A review of minibinder mutations against a Bradyrhizobium DNA ligase

The target is an ATP-dependent DNA ligase from Bradyrhizobium, possibly a single domain of it. The site spans several strands and their neighboring loops, and is rich in lysine and arginine.

Target sequence: MEAWLKVKSVQREKFPMVGFIKDPTGVAALYLGKQEGKELRYMGKVGTGWSRTTSRKIRDALDTVVSPKQKLTKPIKKPKATWVEPKFYADVEYRDITSEGLLRASSFKGLSKGTRRS

Starting binder, 76 residues: MKLSADEKYIIILYELLEKAKKISYEAVKIVKKMIQDFIKEVVKQGDEKIADLADYLEDYAIDILGDFFERAEKNQ

The two are predicted to dock like this:
């Protein structure tokens, strides 16, 4: 077994989307949060993982919940972002978390609503 | 004054991004993908300093795309 196996496991988790960057075909990036008690903390970005069709689907969903203000408890500086209510979730694969608690090498895997259970 | 191969590549990606933003939205998207592919490679190698630099470049590329779209919406 060689060193190429040292980064073999990826993490997969669903995060509420708190903002996005517009693209002519949908979205160029997503900004993620995580609910931790009363706080909605910034968890990082996703800049890849969607087709053009999926990008449009994400955009259409997020356009229904645009907010004039960030819902993150501690605002981030993203002047080109469109902020949204954290009602839609991104299913995300990621390999690492930075020392600042942000996702790294993340990829979008699916769009979902918050809760769909009775 | 010695730059590793990965540090040199970061500089190349930055220069490509600066050129791409003067060309087109699609050119910037191509460089963004190159940065994303590089991040995956660097994370596999466990090079945290290079990964941090590449994350910053990705953020910058994303901001450039947002600026492009915002200017287009303002009827530029």
């Amino acid at each position: 077994m060689e060193a190429w196996l040292k980064v073999k496991s990826v993490q997969r988790e669903k995060f509420p989307m708190v903002g996005f960057i517009k693209d002519p075909t949908g979205v160029a990036a997503l900004y993620l949060g995580k609910q931790e008690g009363k706080e909605l903390r910034y968890m990082g970005k996703v800049g890849t993982g969607w087709s053009r069709t999926t990008s449009r689907k994400i955009r259409d969903a997020l356009d229904t919940v645009v907010s004039p203000k960030q819902k993150l408890t501690k605002p981030i500086k993203k002047p080109k972002a469109t902020w949204v209510e954290p009602k839609f979730y991104a299913d995300v694969e990621y390999r690492d978390i930075t020392s600042e608690g942000l996702l790294r090498a993340s990829s979008f895997k699916g769009l979902s609503k918050g809760t769909r259970r009775s | 004054m010695k730059l590793s191969a990965d540090e040199k590549y970061i500089i190349i990606l930055y220069e490509l991004l600066e050129k791409a933003k003067k060309i087109s939205y699609e050119a910037v998207k191509i460089v963004k993908k190159m940065i994303q592919d590089f991040i995956k490679e660097v994370v596999k190698q466990g090079d945290e300093k290079i990964a941090d630099l590449a994350d910053y470049l990705e953020d910058y590329a994303i901001d450039i795309l947002g600026d492009f779209f915002e200017r287009a919406e303002k009827n530029q």

The binder meets the site with its second and third helices. All structures and binding outcomes here are computed, and none has been measured. Each step mutates the best design so far and is judged against it.

The first step changes binder Val43 to Ile, in the second helix, and the predicted effect is negative. Ile keeps valine's contacts with target Arg95 and Arg104 and adds Ala105, but binder Asp55 loses its salt bridge to Arg104. The extra bulk may disturb that arginine.

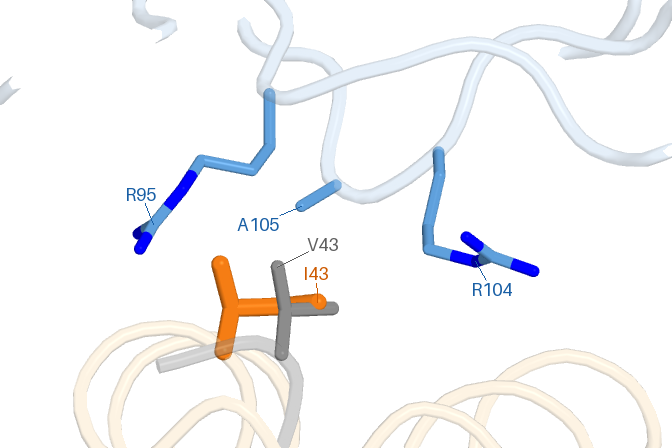
Val43 to Ile beside target Arg95, Arg104 and Ala105, with the old side chain gray, the new one orange and target residues blue. These views use one predicted model apiece and draw its polar contacts as dashes; only those that persist from model to model count as bonds in the text.

Gly66 to Met, in the binder's third helix, gives a far poorer predicted binder. The glycine only grazes target Ile21 and Lys80, and the mutant cannot be placed reliably on the target. There is probably no room here for a long side chain.

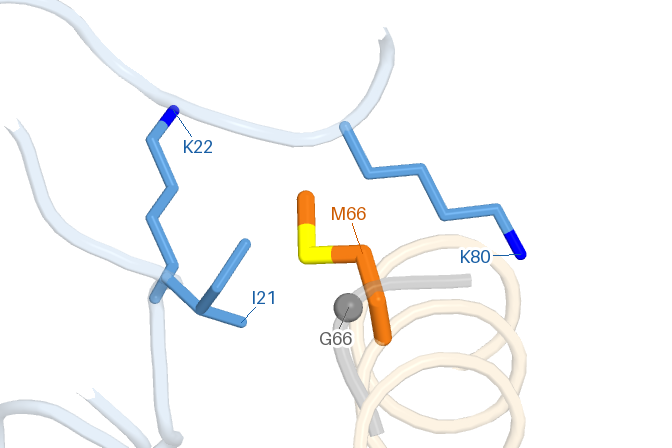
Gly66 to Met with target Ile21, Lys22 and Lys80.

With binder Phe69 to Leu, further along that helix, the modelled interface deteriorates. Both side chains lie against target Lys22, Asp23 and Pro24, but a flat aromatic ring may cover this stretch better, especially the proline.

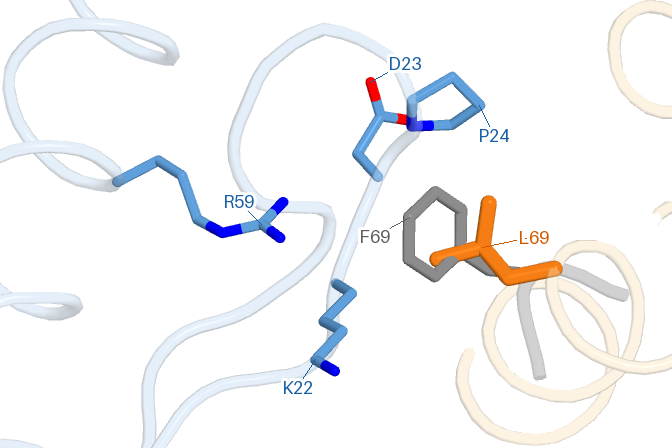
Phe69 to Leu with target Lys22, Asp23, Pro24 and Arg59.

The next step combines binder Gln45 to Asn, Ala51 to Ser and Asp52 to Ser, and is predicted to be deleterious. Neither residue at 45 holds a target contact. Ala51 rests on target Arg104 and Asp52 forms a salt bridge with it, whereas Ser51 only brushes it and Ser52 lets go. Binder Asp55 also loses its bonds to target Lys45 and Arg104, and binder Ile39 leaves target Ala105. A looser hold on Arg104 is a plausible cause, though the mutations cannot be separated.

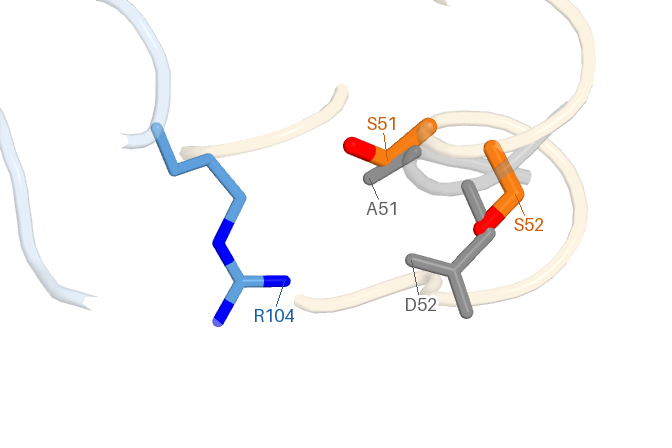
Ala51 to Ser and Asp52 to Ser with target Arg104.

Binder Gln45 to Met, in the second helix, is predicted to be neutral and is not kept. Neither side chain stays in contact with the target, and the loss of binder Glu73's salt bridge to target Lys22 has no evident cost.

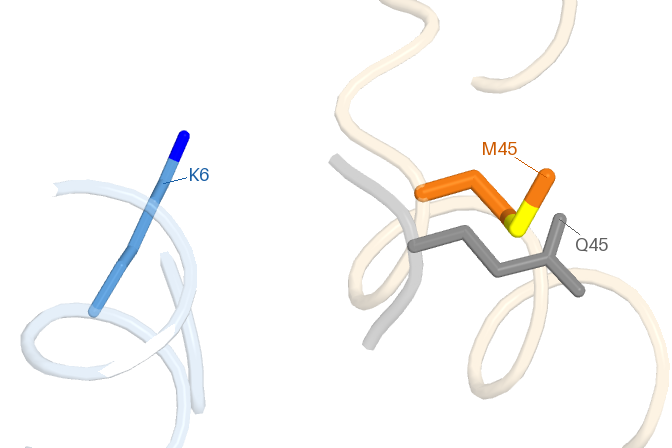
Gln45 to Met with target Lys6.

Shortening binder Glu70 to Asp, in the third helix, yields a poorer predicted binder. The salt bridge to target Lys80 survives, but the packing against it does not, suggesting that reach matters as well as charge.

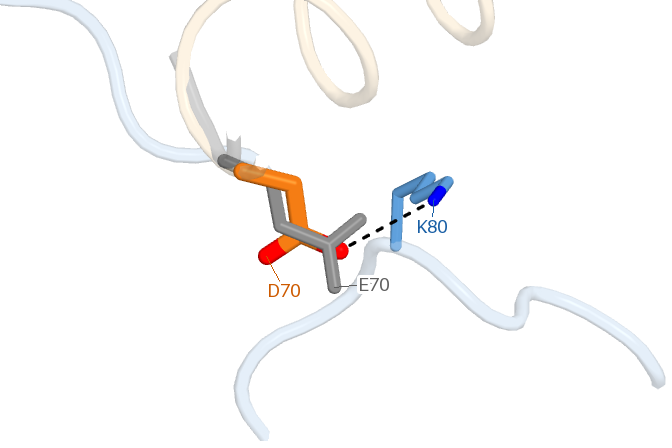
Glu70 to Asp with target Lys80.

When binder Gln45 to Glu is paired with Asp55 to Tyr, the predicted effect is strongly negative. No dependable bound arrangement emerges. Gln45 has no lasting contact to lose, but Asp55 forms a salt bridge with target Arg104 and a backbone hydrogen bond with target Lys45. A bulky, neutral ring in place of this acid is the likelier culprit, although it is not tested alone.

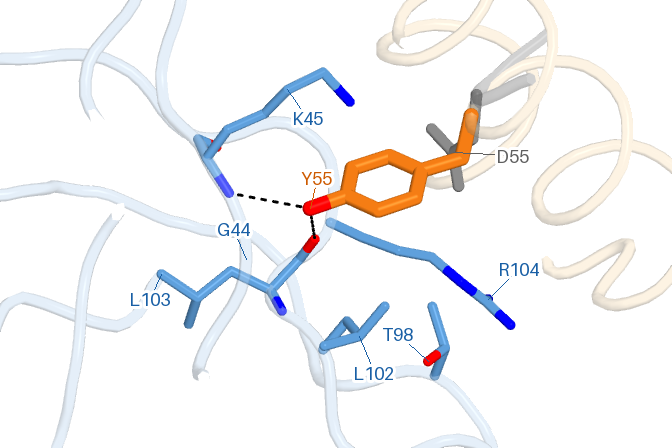
Asp55 to Tyr with nearby target residues, including Lys45, Leu102 and Arg104.

Binder Asp67 to Asn, in the third helix, is predicted to be deleterious. Asn still lies against target Lys80, but a hydrogen bond replaces the salt bridge, and binder Glu73 loses its pairing with target Lys22. Since the shape hardly changes, the missing charge probably explains the result.

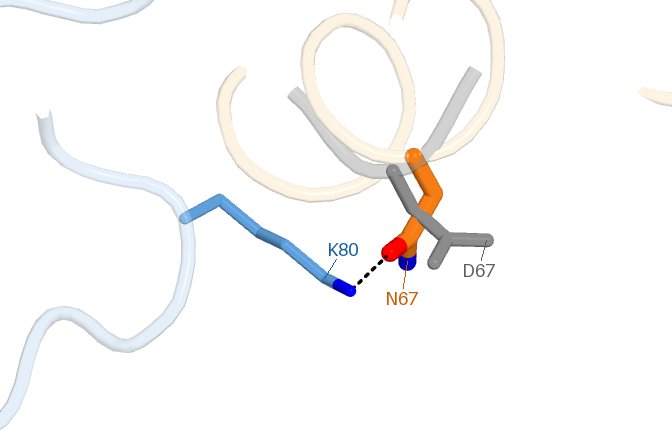
Asp67 to Asn with target Lys80.

Binder Gln36 to His and Val43 to Thr come together in the second helix, and the modelled interface improves. Gln36 touches target Thr48 and hydrogen-bonds to the Gly47 backbone. His keeps Thr48, extends to Ala105 and Ser106, and bonds to the Ser106 backbone instead. Thr43 retains target Arg104 but leaves Arg95. Elsewhere, binder Tyr25 gains a hydrogen bond to target Thr25, while binder Glu70 and Glu73 lose their salt bridges. The ring's broader contact may help, as may a small polar residue beside the arginines, but neither is isolated. Both mutations are carried forward.

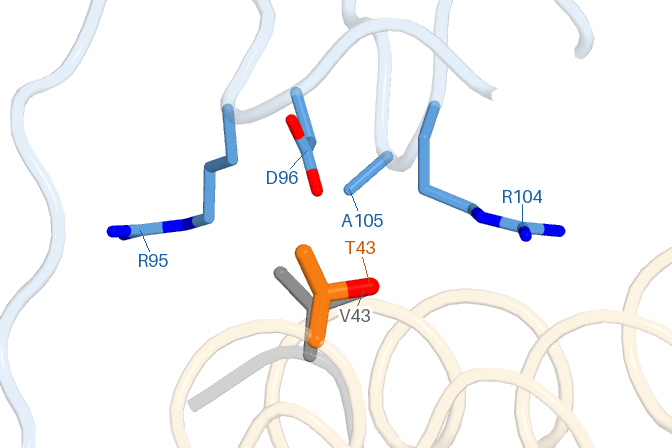
Val43 to Thr with target Arg95, Asp96, Arg104 and Ala105.

The following step makes binder Tyr25 to Ser, Asp55 to Arg and Leu65 to Ala, producing a much poorer predicted binder. It has no convincing position on the target. Tyr25 covers the target loop from Asp23 to Thr25, and Leu65 sits on target Ala28, so both replacements remove packing surface. Arg55 puts a positive charge where an acid pairs with target Arg104. Any of these could be responsible.

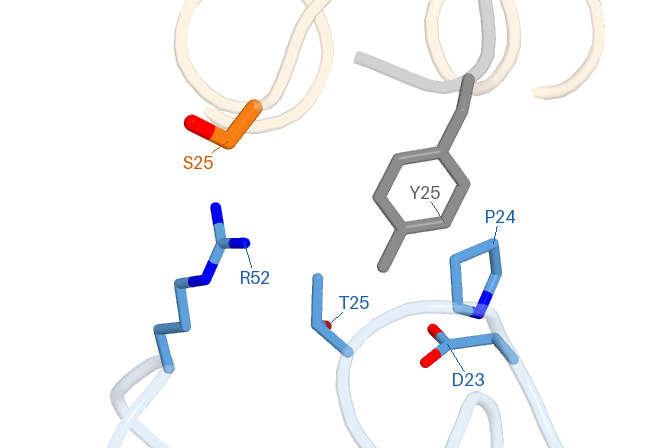
Tyr25 to Ser, laid onto the earlier design's pose, with target Asp23, Pro24, Thr25 and Arg52.

For binder Ile62 to Val, in the third helix, the predicted effect is negative. Valine still meets target Ile21 and Ala29 and also touches Lys45, while binder Asp67 gains packing on target Lys80. However, binder Tyr25 loses target Thr25, and binder Lys32 loses its bond to the target Ala28 backbone. The smaller side chain may fill this hydrophobic patch less well and shift the binder.

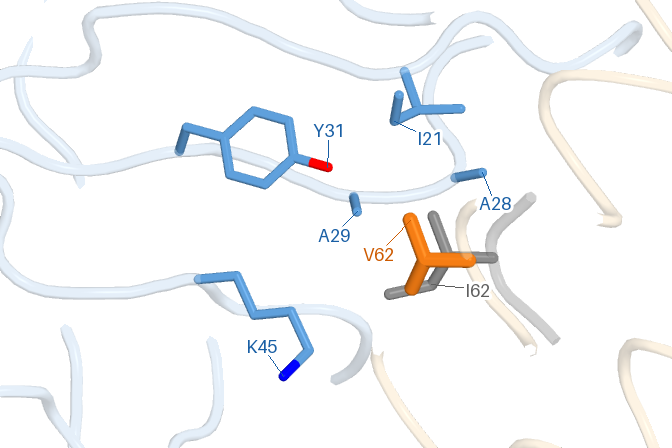
Ile62 to Val with target Ile21, Ala28, Ala29, Tyr31 and Lys45.

With binder Gln45 to Ala, the modelled interface deteriorates sharply. The mutant finds no reliable placement, even though Gln45 makes no consistent target contact and Met is tolerated there. The contacts do not explain this result.

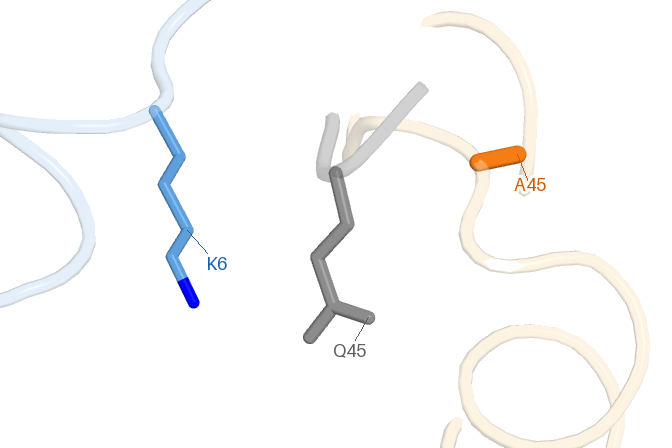
Gln45 to Ala, laid onto the earlier design's pose, with target Lys6.

Binder Phe69 to Tyr is predicted to be beneficial. The ring stays against target Lys22, Asp23 and Pro24, and the new hydroxyl hydrogen-bonds to target Arg59. Together with the Leu result, this suggests that the position favors an aromatic ring and has room for a polar tip. Tyr69 joins the best design so far.

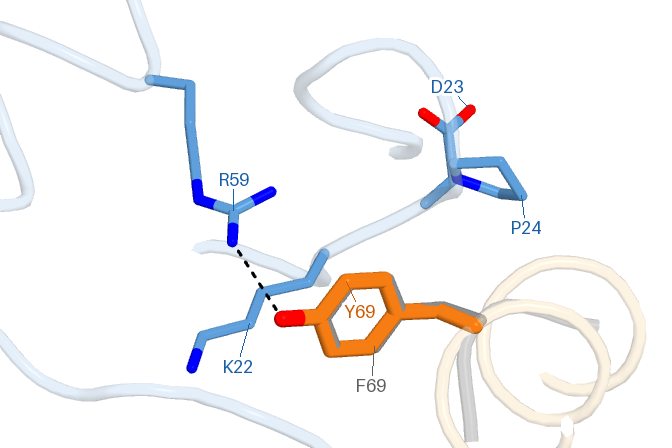
Phe69 to Tyr with target Lys22, Asp23, Pro24 and Arg59.

Combining binder Glu26 to Tyr, Glu48 to Phe and Ala51 to Gly gives a far poorer predicted binder. No trustworthy complex forms in the model. Beforehand, Glu26 pairs with target Arg52, Glu48 lies at the edge of target Arg104, and Ala51 contacts Arg104 through packing and a backbone hydrogen bond. Losing acids near a basic surface could hurt, and glycine could destabilize the third helix, but their shares are unknown.

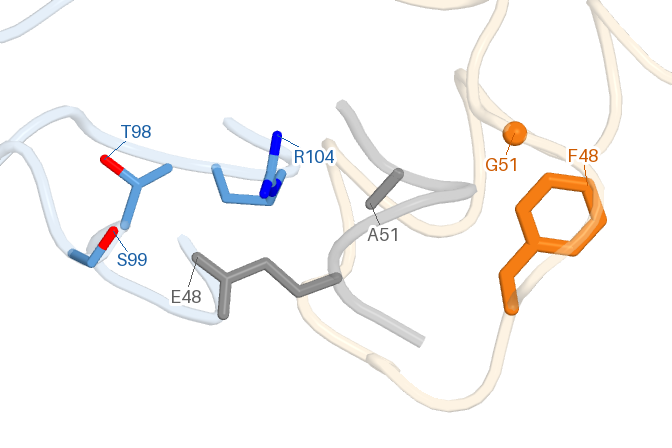
Glu48 to Phe and Ala51 to Gly, laid onto the earlier design's pose, with target Thr98, Ser99 and Arg104.

Binder Ile39 to Leu, Lys40 to Val and Lys44 to Asp, all in the second helix, together have a positive predicted effect. Leu39 keeps the contacts with target Arg104 and Ala105. The lysines hardly reach the target, whereas Val40 packs against target Arg95, and Asp44 forms a salt bridge with it and touches target Lys8. Binder Thr43 gains target Arg95 and Asp96, and binder Glu48 pairs with Arg104. Losses include binder Tyr69's bond to target Arg59 and binder Lys32's bond to target Ala28. Better charge matching near Arg95 is a reasonable explanation, though no single mutation can take the credit. All three are kept.

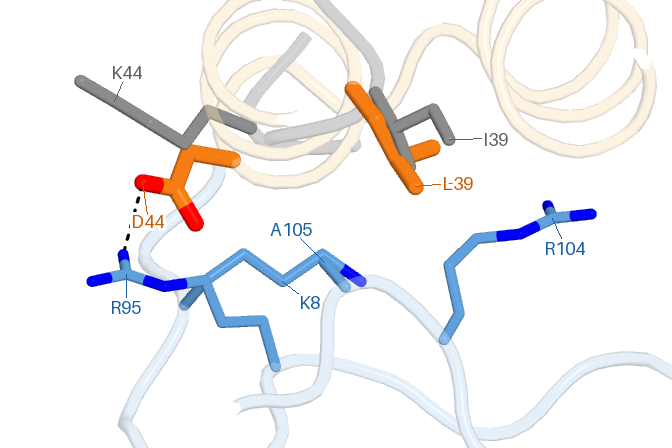
Ile39 to Leu and Lys44 to Asp with target Lys8, Arg95, Arg104 and Ala105.

Binder Lys33 to His, also in the second helix, leaves predicted binding about the same. Lys has no regular target partner and His only skims target Thr48, so the position appears peripheral. Lys33 stays.

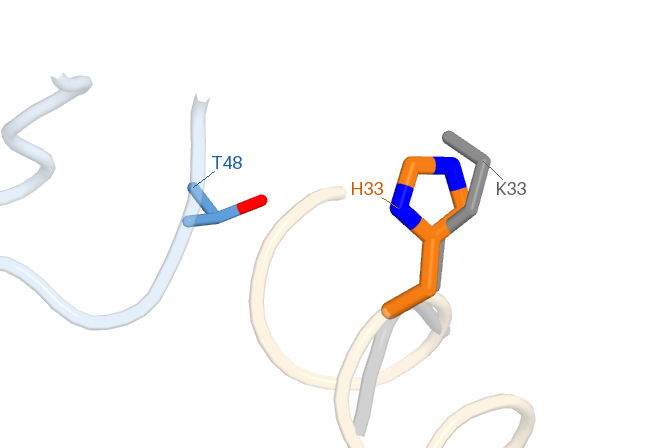
Lys33 to His with target Thr48.

The best design overall carries Gln36 to His, Ile39 to Leu, Lys40 to Val, Val43 to Thr, Lys44 to Asp and Phe69 to Tyr. It is a far better predicted binder than the start, and its interface is modelled with confidence.

Final binder: MKLSADEKYIIILYELLEKAKKISYEAVKIVKKMIHDFLVEVTDQGDEKIADLADYLEDYAIDILGDFYERAEKNQ

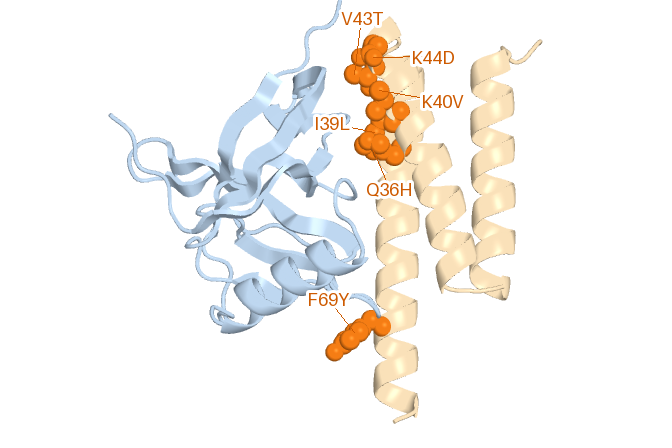
The whole final complex, with the target pale blue, the binder pale orange and side chains that differ from the start as orange spheres.

Against this target, the predictions favor acidic side chains facing the basic residues. Binder Glu48, Asp52 and Asp55 pair with target Arg104, binder Asp55, Glu58 and Asp59 with target Lys45, binder Asp63 and Asp67 with target Lys80, and binder Asp44 with target Arg95. Packing comes from binder Tyr25 and Tyr69 around target Pro24, binder Ile62 on target Ile21 and Ala29, and binder Leu65 on target Ala28. Binder His36, Leu39, Val40 and a compact Thr43 cover target Thr48, Arg95, Arg104 and Ala105, though they are supported only in combination.

In the binder, the predictions argue against added bulk at 43 or 66, shortening Ile62 or Glu70, neutralizing Asp67 and losing the ring at 69. Replacing Ala51, Asp52 or Asp55 also looks unfavorable, on evidence from combined mutations, and Ala at 45 fares badly for reasons that remain unclear.